# Mutating a nanobody against a zinc-ribbon protein

The target was a zinc-ribbon domain-containing protein from Sphingomonadales.

Target sequence: MSRYVDGIPVPTCVFEAAAWHQTVRIRCACGHTAFHDPHGLWWLCRCRHWDDGFRALVPRFYCTRCLASLRRKVRPASIDVAKASATIYLPMPPDRVWKSEIRRFRG

Starting nanobody, numbered sequentially along the chain: QLQLVESGGGLVQAGGSMRLSCAASGSIINYGMGWHRQAPGKQRELVAAIVDTSTGYDDSVKGRFTISRDNTKNTVYLQMNSLKVEDTAVYYCARAPSFSPGLFYWGQGTQVTVSS

In silico complex, binder last:
Amino acid sequence: MSRYVDGIPVPTCVFEAAAWHQTVRIRCACGHTAFHDPHGLWWLCRCRHWDDGFRALVPRFYCTRCLASLRRKVRPASIDVAKASATIYLPMPPDRVWKSEIRRFRG
Amino acid sequence: QLQLVESGGGLVQAGGSMRLSCAASGSIINYGMGWHRQAPGKQRELVAAIVDTSTGYDDSVKGRFTISRDNTKNTVYLQMNSLKVEDTAVYYCARAPSFSPGLFYWGQGTQVTVSS
Repeated sequence: MSRYVDGIPVPTCVFEAAAWHQTVRIRCACGHTAFHDPHGLWWLCRCRHWDDGFRALVPRFYCTRCLASLRRKVRPASIDVAKASATIYLPMPPDRVWKSEIRRFRG
Repeated sequence: QLQLVESGGGLVQAGGSMRLSCAASGSIINYGMGWHRQAPGKQRELVAAIVDTSTGYDDSVKGRFTISRDNTKNTVYLQMNSLKVEDTAVYYCARAPSFSPGLFYWGQGTQVTVSS
């Protein structure tokens, strides 16, 4: 669900994060945090046919730190956007695919 | 494109030791790294994992194997001590993002053979 803060839209899905050039932050209750480039994350969702809304994505992931230390698959506590620089880059969409999608979004 | 290249495998007598290395062509910082193994006719299984400073081991290797990494060399190690015949397998290095179960980059594997 999109919302606005000070007239600036706040992404609620990975595609919007990519369109607005914002980093996607995934956090675990254990304190582990990942900062994803949104374009690769979007491409993952597209290839897997996943709903890319942040709430819908939570059950698709588990914290690998908790898996290592606790041997348990623990879901993220949250997925949202952040101003921090991305440190995780998943395989990117082909340029032609991304340009076609952003063109459709903008109309 | 990320590449993971394992080395250090070979033939070793039971009770012996061996150290595997996994060199990554890109950064391993902020990723989970692990060693998996696959014996003939069996499914690939996670042996050891390291995420940040947290480590975990399969019960069958706990106390005998140690995973470590050198982030400046983008290299992960598996020190294997007190080797048993049942440790015979192809050992694969893997990288995964901090979150997500389906995004493993895999090495080509290195054979470890433990003879009695």

Every structure here was predicted, and every judgement of binding was computed from those models rather than measured.

## Step 1: phenylalanine 104 to tyrosine

Changing phenylalanine 104 to tyrosine, in the binder's CDR3 loop, was predicted to be neutral. Phe104 had only grazed the target's Tyr62, whereas the added hydroxyl formed a hydrogen bond with it. The binder's Ser54 also came into contact with target Arg65. A new hydrogen bond need not be a net gain, since both partners must give up bonds to water. The starting sequence remained the best design so far.

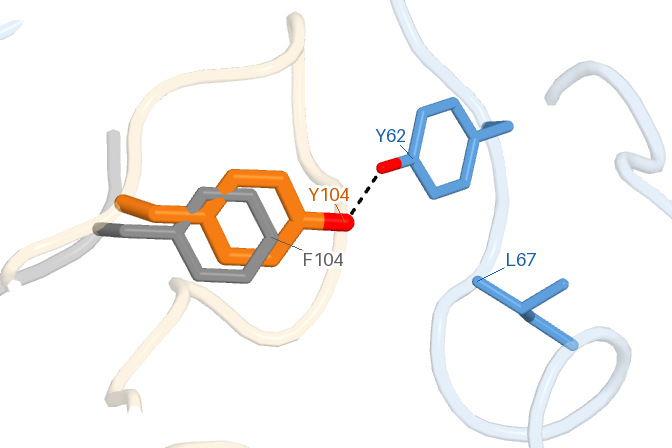
Phenylalanine 104 to tyrosine, with the old side chain in gray, the new one in orange, and target Tyr62 and Leu67 in blue. Only one of the repeated predictions is pictured each time, with dashes for its possible hydrogen bonds; the text goes by what most predictions agree on, which may be fewer bonds.

## Step 2: valine 51 to glutamate

The mutation of valine 51 to glutamate, in CDR2, was predicted to impair binding. Val51 had rested against the target's His32, on a strand, and Thr64 and Arg65, on a helix. Glutamate still touched His32 and made hydrogen bonds to it and to Thr64, but no longer packed against Arg65, despite their opposite charges. Elsewhere, binder Asp58 gained packing against target Arg71. Partly burying a charge may have cost more than the new bonds returned, and valine was retained.

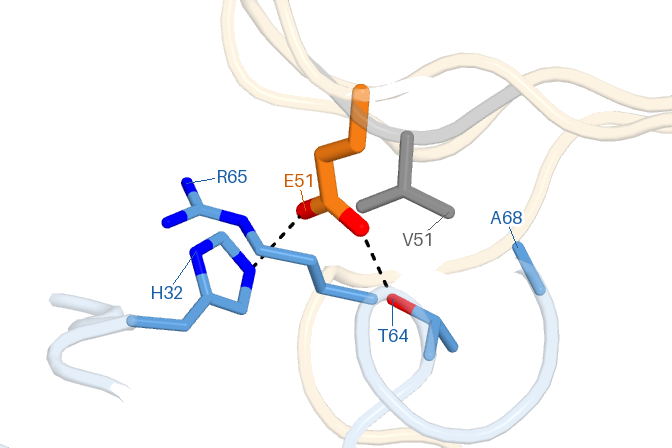
Valine 51 to glutamate, beside target His32, Thr64, Arg65 and Ala68.

## Step 3: proline 97 to glycine

With proline 97 changed to glycine in CDR3, the design ranked far worse. Pro97 had lain against the target's Leu90, but the mutant could not be placed reliably on the target, so its contacts were unknown. Glycine removes a nonpolar ring and frees a backbone that proline restrains, and either effect could have mattered. Proline stayed.

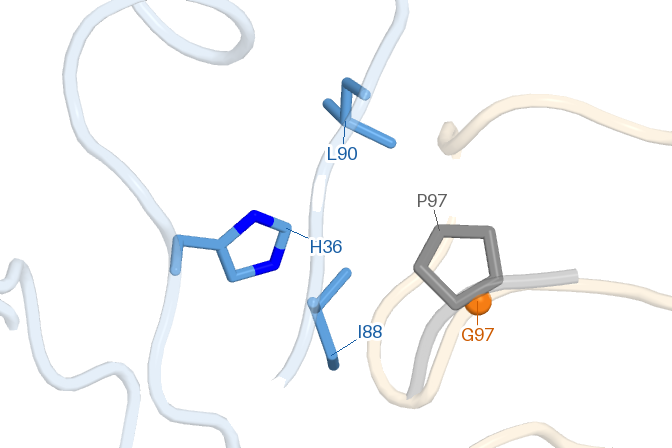
Proline 97 to glycine, with target His36, Ile88 and Leu90.

## Step 4: phenylalanine 99 to valine

Mutating phenylalanine 99 to valine, also in CDR3, was predicted to be severely damaging. The ring had occupied a pocket between the target's strand residues Ile26, Arg27, Cys28, His32, Thr33 and Ala34 and its loop residues Phe61, Cys63 and Pro76. No dependable model of the complex emerged with valine, which is hydrophobic but was probably too short to fill this space. The mutation was discarded.

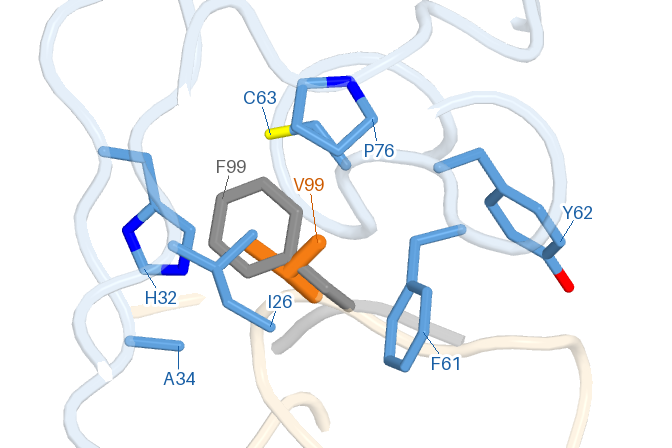
Phenylalanine 99 to valine, among target residues including Ile26, Ala34, Phe61 and Pro76.

## Step 5: phenylalanine 99 to tryptophan

The change of phenylalanine 99 to tryptophan was predicted to be strongly deleterious. The extensive packing of Phe99 gave way to an uncertain binding arrangement. Tryptophan is aromatic too, so its larger double ring may simply not have fitted between the target's strands and loops. Phenylalanine was kept.

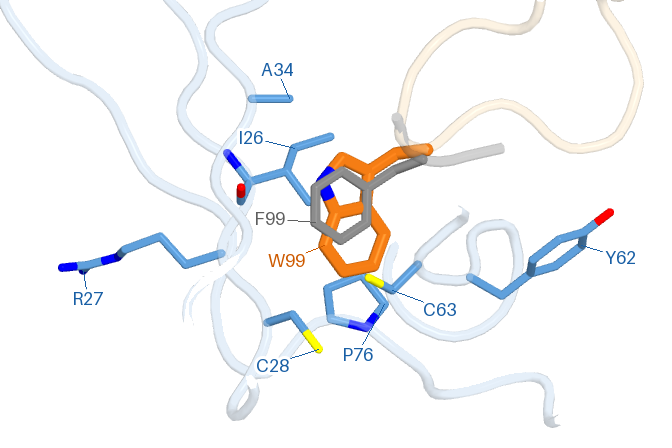
Phenylalanine 99 to tryptophan, with target residues including Ile26, Cys28, Cys63 and Pro76.

## Step 6: phenylalanine 99 to asparagine

When phenylalanine 99 was mutated to asparagine, the design ranked far worse and was set aside. Its position on the target was again unresolved. A small polar amide would be a poor substitute for a ring against target Ile26, Phe61 and Pro76. Together, the three replacements suggested that the pocket selected for both shape and nonpolar character.

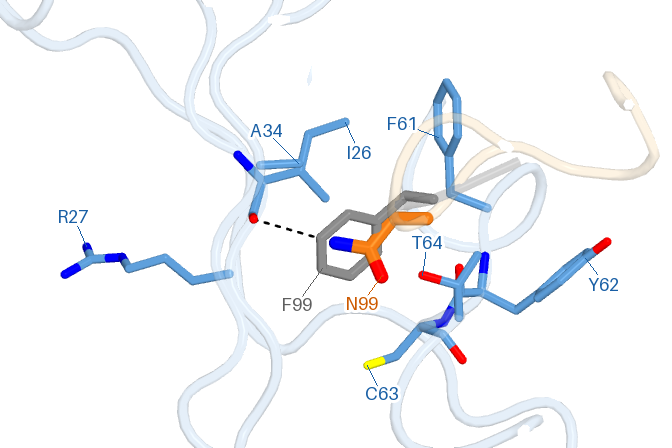
Phenylalanine 99 to asparagine, near target residues including Ile26, Ala34, Phe61 and Cys63.

## Step 7: valine 51 to proline

On changing valine 51 to proline, the modelled interface deteriorated. Proline touched the target's Ala68 in place of His32, Thor64 and Arg65, and an added contact between binder Phe99 and target Tyr62 did not compensate. Although similar to valine in size, proline curls back onto its own backbone and probably could not present the same surface. It was not carried forward.

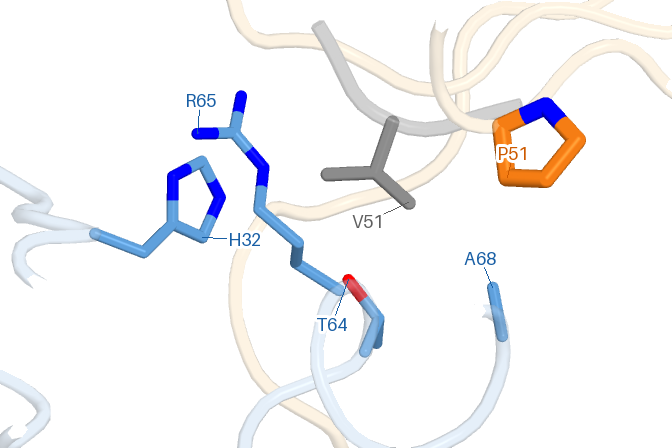
Valine 51 to proline, with target His32, Thr64, Arg65 and Ala68.

## Step 8: valine 51 to asparagine

Mutating valine 51 to asparagine was predicted to impair binding greatly. Where valine had bridged the target's His32 and the neighbouring helix, the mutant gave no trustworthy complex to inspect. As with glutamate, polarity may have been unwelcome here, though no contacts were available to explain the larger penalty. Valine remained.

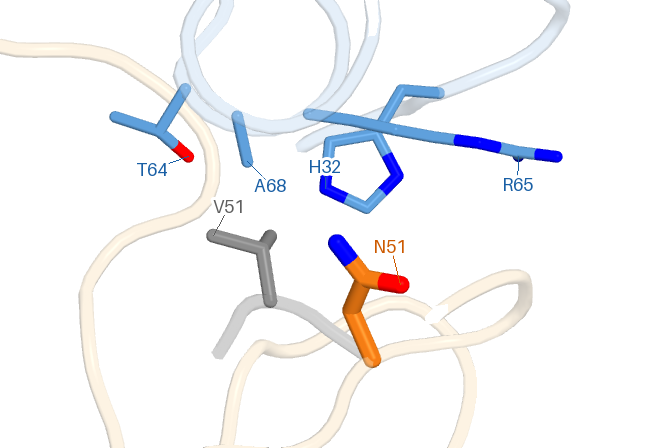
Valine 51 to asparagine, alongside target His32, Thr64, Arg65 and Ala68.

## Step 9: proline 101 to alanine

The CDR3 mutation of proline 101 to alanine was predicted to be beneficial. Pro101 had touched the target's Phe61, and alanine kept that contact while also reaching Trp50. Removing the ring may have let the loop settle with a small methyl group against both aromatic residues. This became the best design so far, and Ala101 was carried forward.

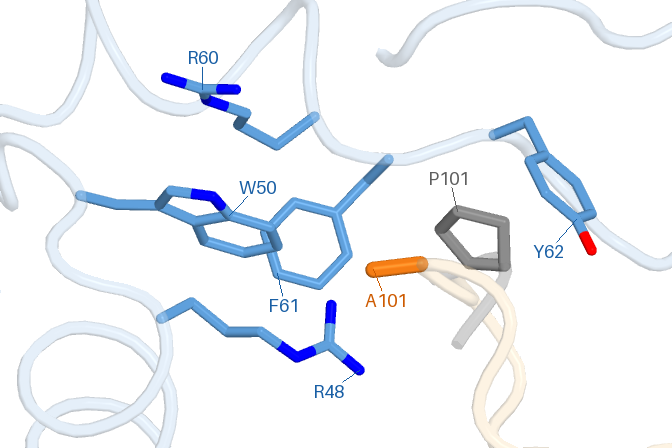
Proline 101 to alanine, with target Arg48, Trp50, Arg60, Phe61 and Tyr62.

## Step 10: valine 51 to phenylalanine

In the Ala101 design, changing valine 51 to phenylalanine was predicted to be damaging. The ring met the same target residues as valine, His32, Thor64 and Arg65, but contacts disappeared elsewhere. Binder Asp52 lost a salt bridge to target Arg65, and binder Asn30 and Leu103 separated from target Thr87 and Leu90, respectively. The extra bulk may have shifted the nanobody on the surface. The mutation was dropped.

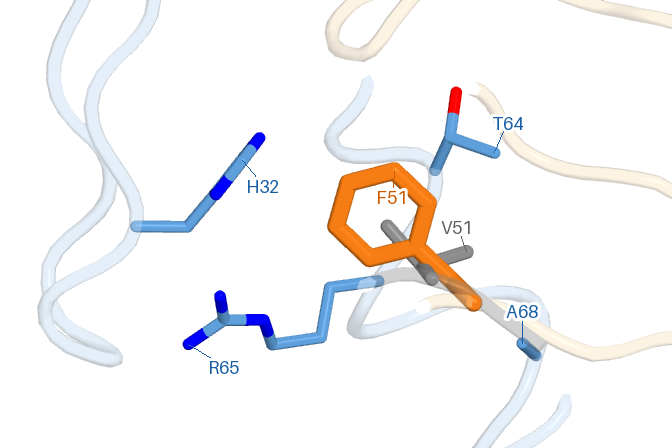
Valine 51 to phenylalanine, beside target His32, Thr64, Arg65 and Ala68.

## Step 11: serine 98 to asparagine

With serine 98 mutated to asparagine in CDR3, the design ranked worse. Asparagine preserved serine's packing and hydrogen bond with the target's His32, kept the backbone hydrogen bonds to Thr64, and added contact with Ala34. These local contacts did not explain the decline, although binder Leu103 losing touch with target Leu90 may have contributed. Asparagine was not adopted.

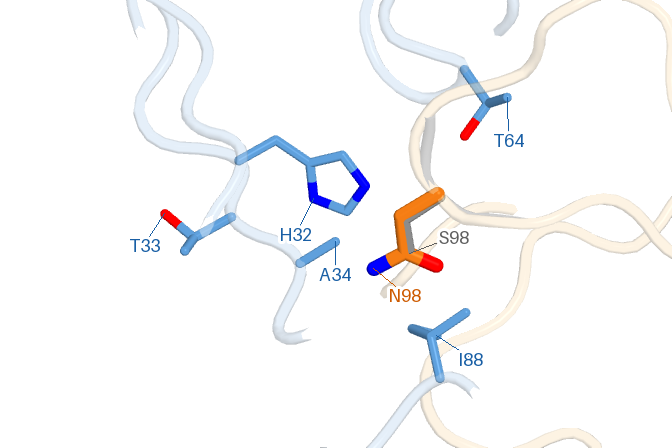
Serine 98 to asparagine, with target His32, Thr33, Ala34, Thr64 and Ile88.

## Step 12: tyrosine 31 to serine

Changing tyrosine 31 to serine, in CDR1, was predicted to be highly deleterious. Tyr31 had leaned on Ile88 in a target loop, and without it the binding orientation was uncertain. Serine retains a hydroxyl but lacks the ring's reach and broad surface, which suggested that this packing mattered. Tyrosine was retained.

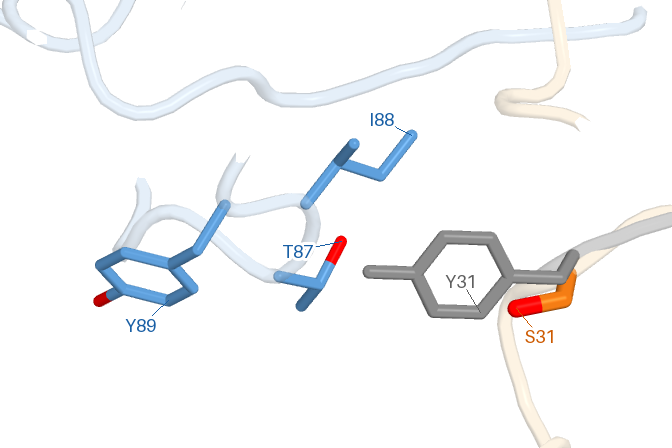
Tyrosine 31 to serine, near target Thr87, Ile88 and Tyr89.

## Step 13: serine 98 to proline

The mutation of serine 98 to proline was predicted to improve binding. Proline gave up the hydrogen bond to the target's His32 but still packed against it, and added contacts with Ala34 and Ile88. The backbone hydrogen bonds to target Thr64 survived, while binder Asn30 lost contact with target Thr87.

Asparagine had also reached Ala34, so that contact alone was an unlikely explanation. Nonpolar packing against Ile88, or a stiffer backbone next to the binder's Phe99, was more plausible. Pro98 joined Ala101 in the best design so far.

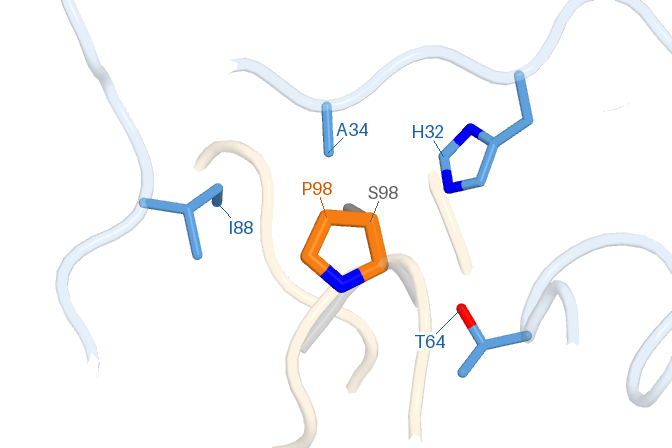
Serine 98 to proline, among target His32, Ala34, Thr64 and Ile88.

## Step 14: serine 54 to aspartate

After serine 54 was changed to aspartate in CDR2, the modelled interface deteriorated. Serine had packed against the target's Arg65, whereas aspartate formed a salt bridge with it and touched Ser69. These apparently favorable contacts did not account for the result. One possibility was that a second acidic group added little beside binder Asp52, which already paired with Arg65, while being costly to strip of water. Serine stayed.

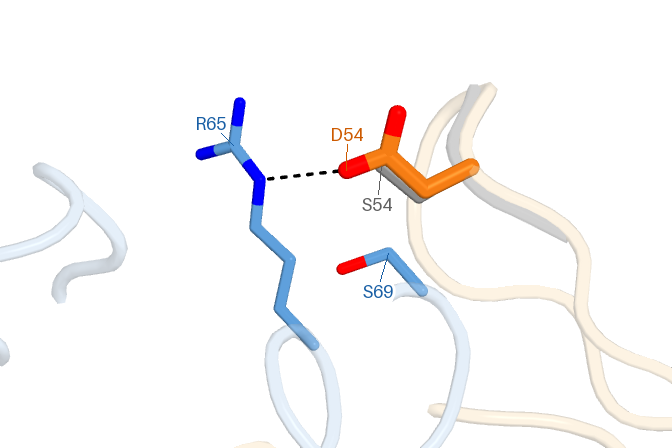
Serine 54 to aspartate, with target Arg65 and Ser69.

## Step 15: valine 51 to phenylalanine, with Pro98 present

Repeated in the design carrying Pro98 and Ala101, valine 51 to phenylalanine ranked far worse. The ring again kept valine's contacts with target His32, Thor64 and Arg65. However, Arg65 lost both its salt bridge to binder Asp52 and its packing with binder Ser54, and binder Tyr31 lost a hydrogen bond to the backbone of target Tyr89. A new hydrogen bond from the backbone of binder Pro97 to target Thr64 did not offset these losses.

In both backgrounds, then, the larger residue seemed to disturb its neighbours, with the Asp52 salt bridge a shared casualty. Valine was kept.

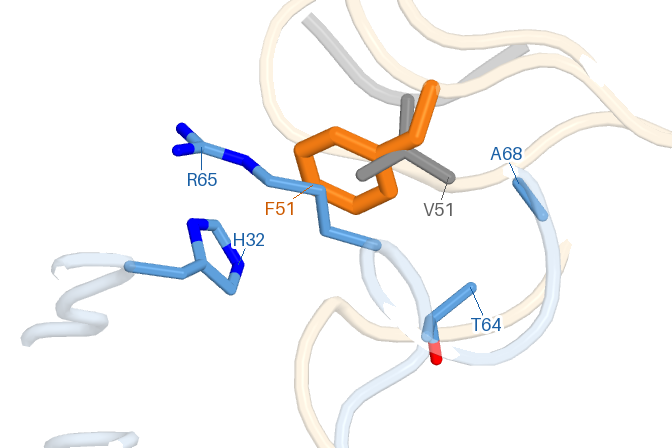
Valine 51 to phenylalanine, shown with target His32, Thr64, Arg65 and Ala68.

## Step 16: phenylalanine 104 to glutamate

Mutating phenylalanine 104 to glutamate was predicted to be advantageous. A glancing contact with the target's Tyr62 became a hydrogen bond, although binder Tyr57 lost its backbone hydrogen bond to target Arg71. Tyrosine at position 104 had also bonded to Tyr62 without benefit, so the bond alone did not explain the gain. Glutamate's charge or flexibility may have suited the site, but the two mutations were made in different backgrounds. Glu104 was kept.

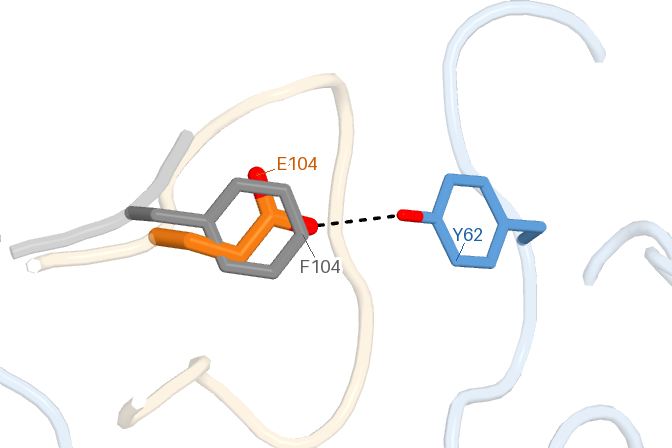
Phenylalanine 104 to glutamate, beside target Tyr62.

## The final design

The best design overall combined serine 98 to proline, proline 101 to alanine and phenylalanine 104 to glutamate, all in CDR3. It ranked far better than the starting nanobody, and its interface was predicted with confidence.

Final sequence: QLQLVESGGGLVQAGGSMRLSCAASGSIINYGMGWHRQAPGKQRELVAAIVDTSTGYDDSVKGRFTISRDNTKNTVYLQMNSLKVEDTAVYYCARAPPFSAGLEYWGQGTQVTVSS

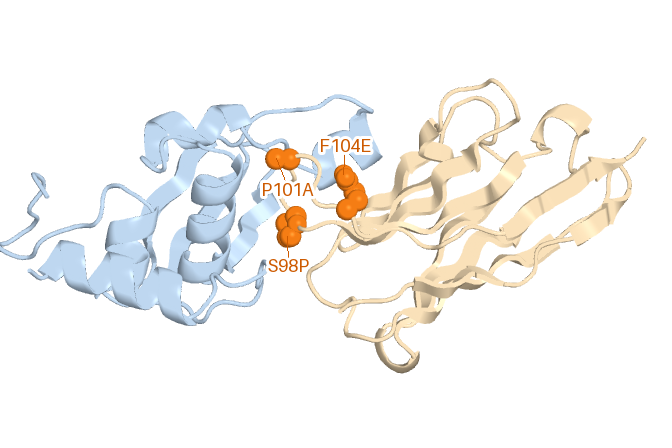
The whole final complex, with the target in pale blue, the binder in pale orange, and the side chains that differ from the start as orange spheres.

## What this target wants from a binder

The predictions favored an interface centred on CDR3, with Phe99 filling the pocket lined by target Ile26, Ala34, Phe61 and Pro76. Around it, they favored proline at binder positions 97 and 98, a small alanine at 101 against target Trp50 and Phe61, and glutamate at 104 facing target Tyr62. In the final model, the backbone of this loop also made hydrogen bonds to target Arg48, Tyr62 and Thor64.

Outside CDR3, the preferred design kept the aromatic Tyr31 against target Ile88 and the compact, nonpolar Val51 against target His32, Thr64 and Arg65. Binder Asp52 and Asp58 formed salt bridges with target Arg65 and Arg71, respectively, though neither was tested by mutation.

The predictions disfavored smaller, larger or polar replacements for Phe99, and polar, bulky or proline replacements for Val51. They also went against glycine at 97, serine at 31, asparagine at 98 and aspartate at 54. An added hydrogen bond or salt bridge was no guarantee of better predicted binding, and the models generally favored side chains that fitted the available space while preserving the central packing.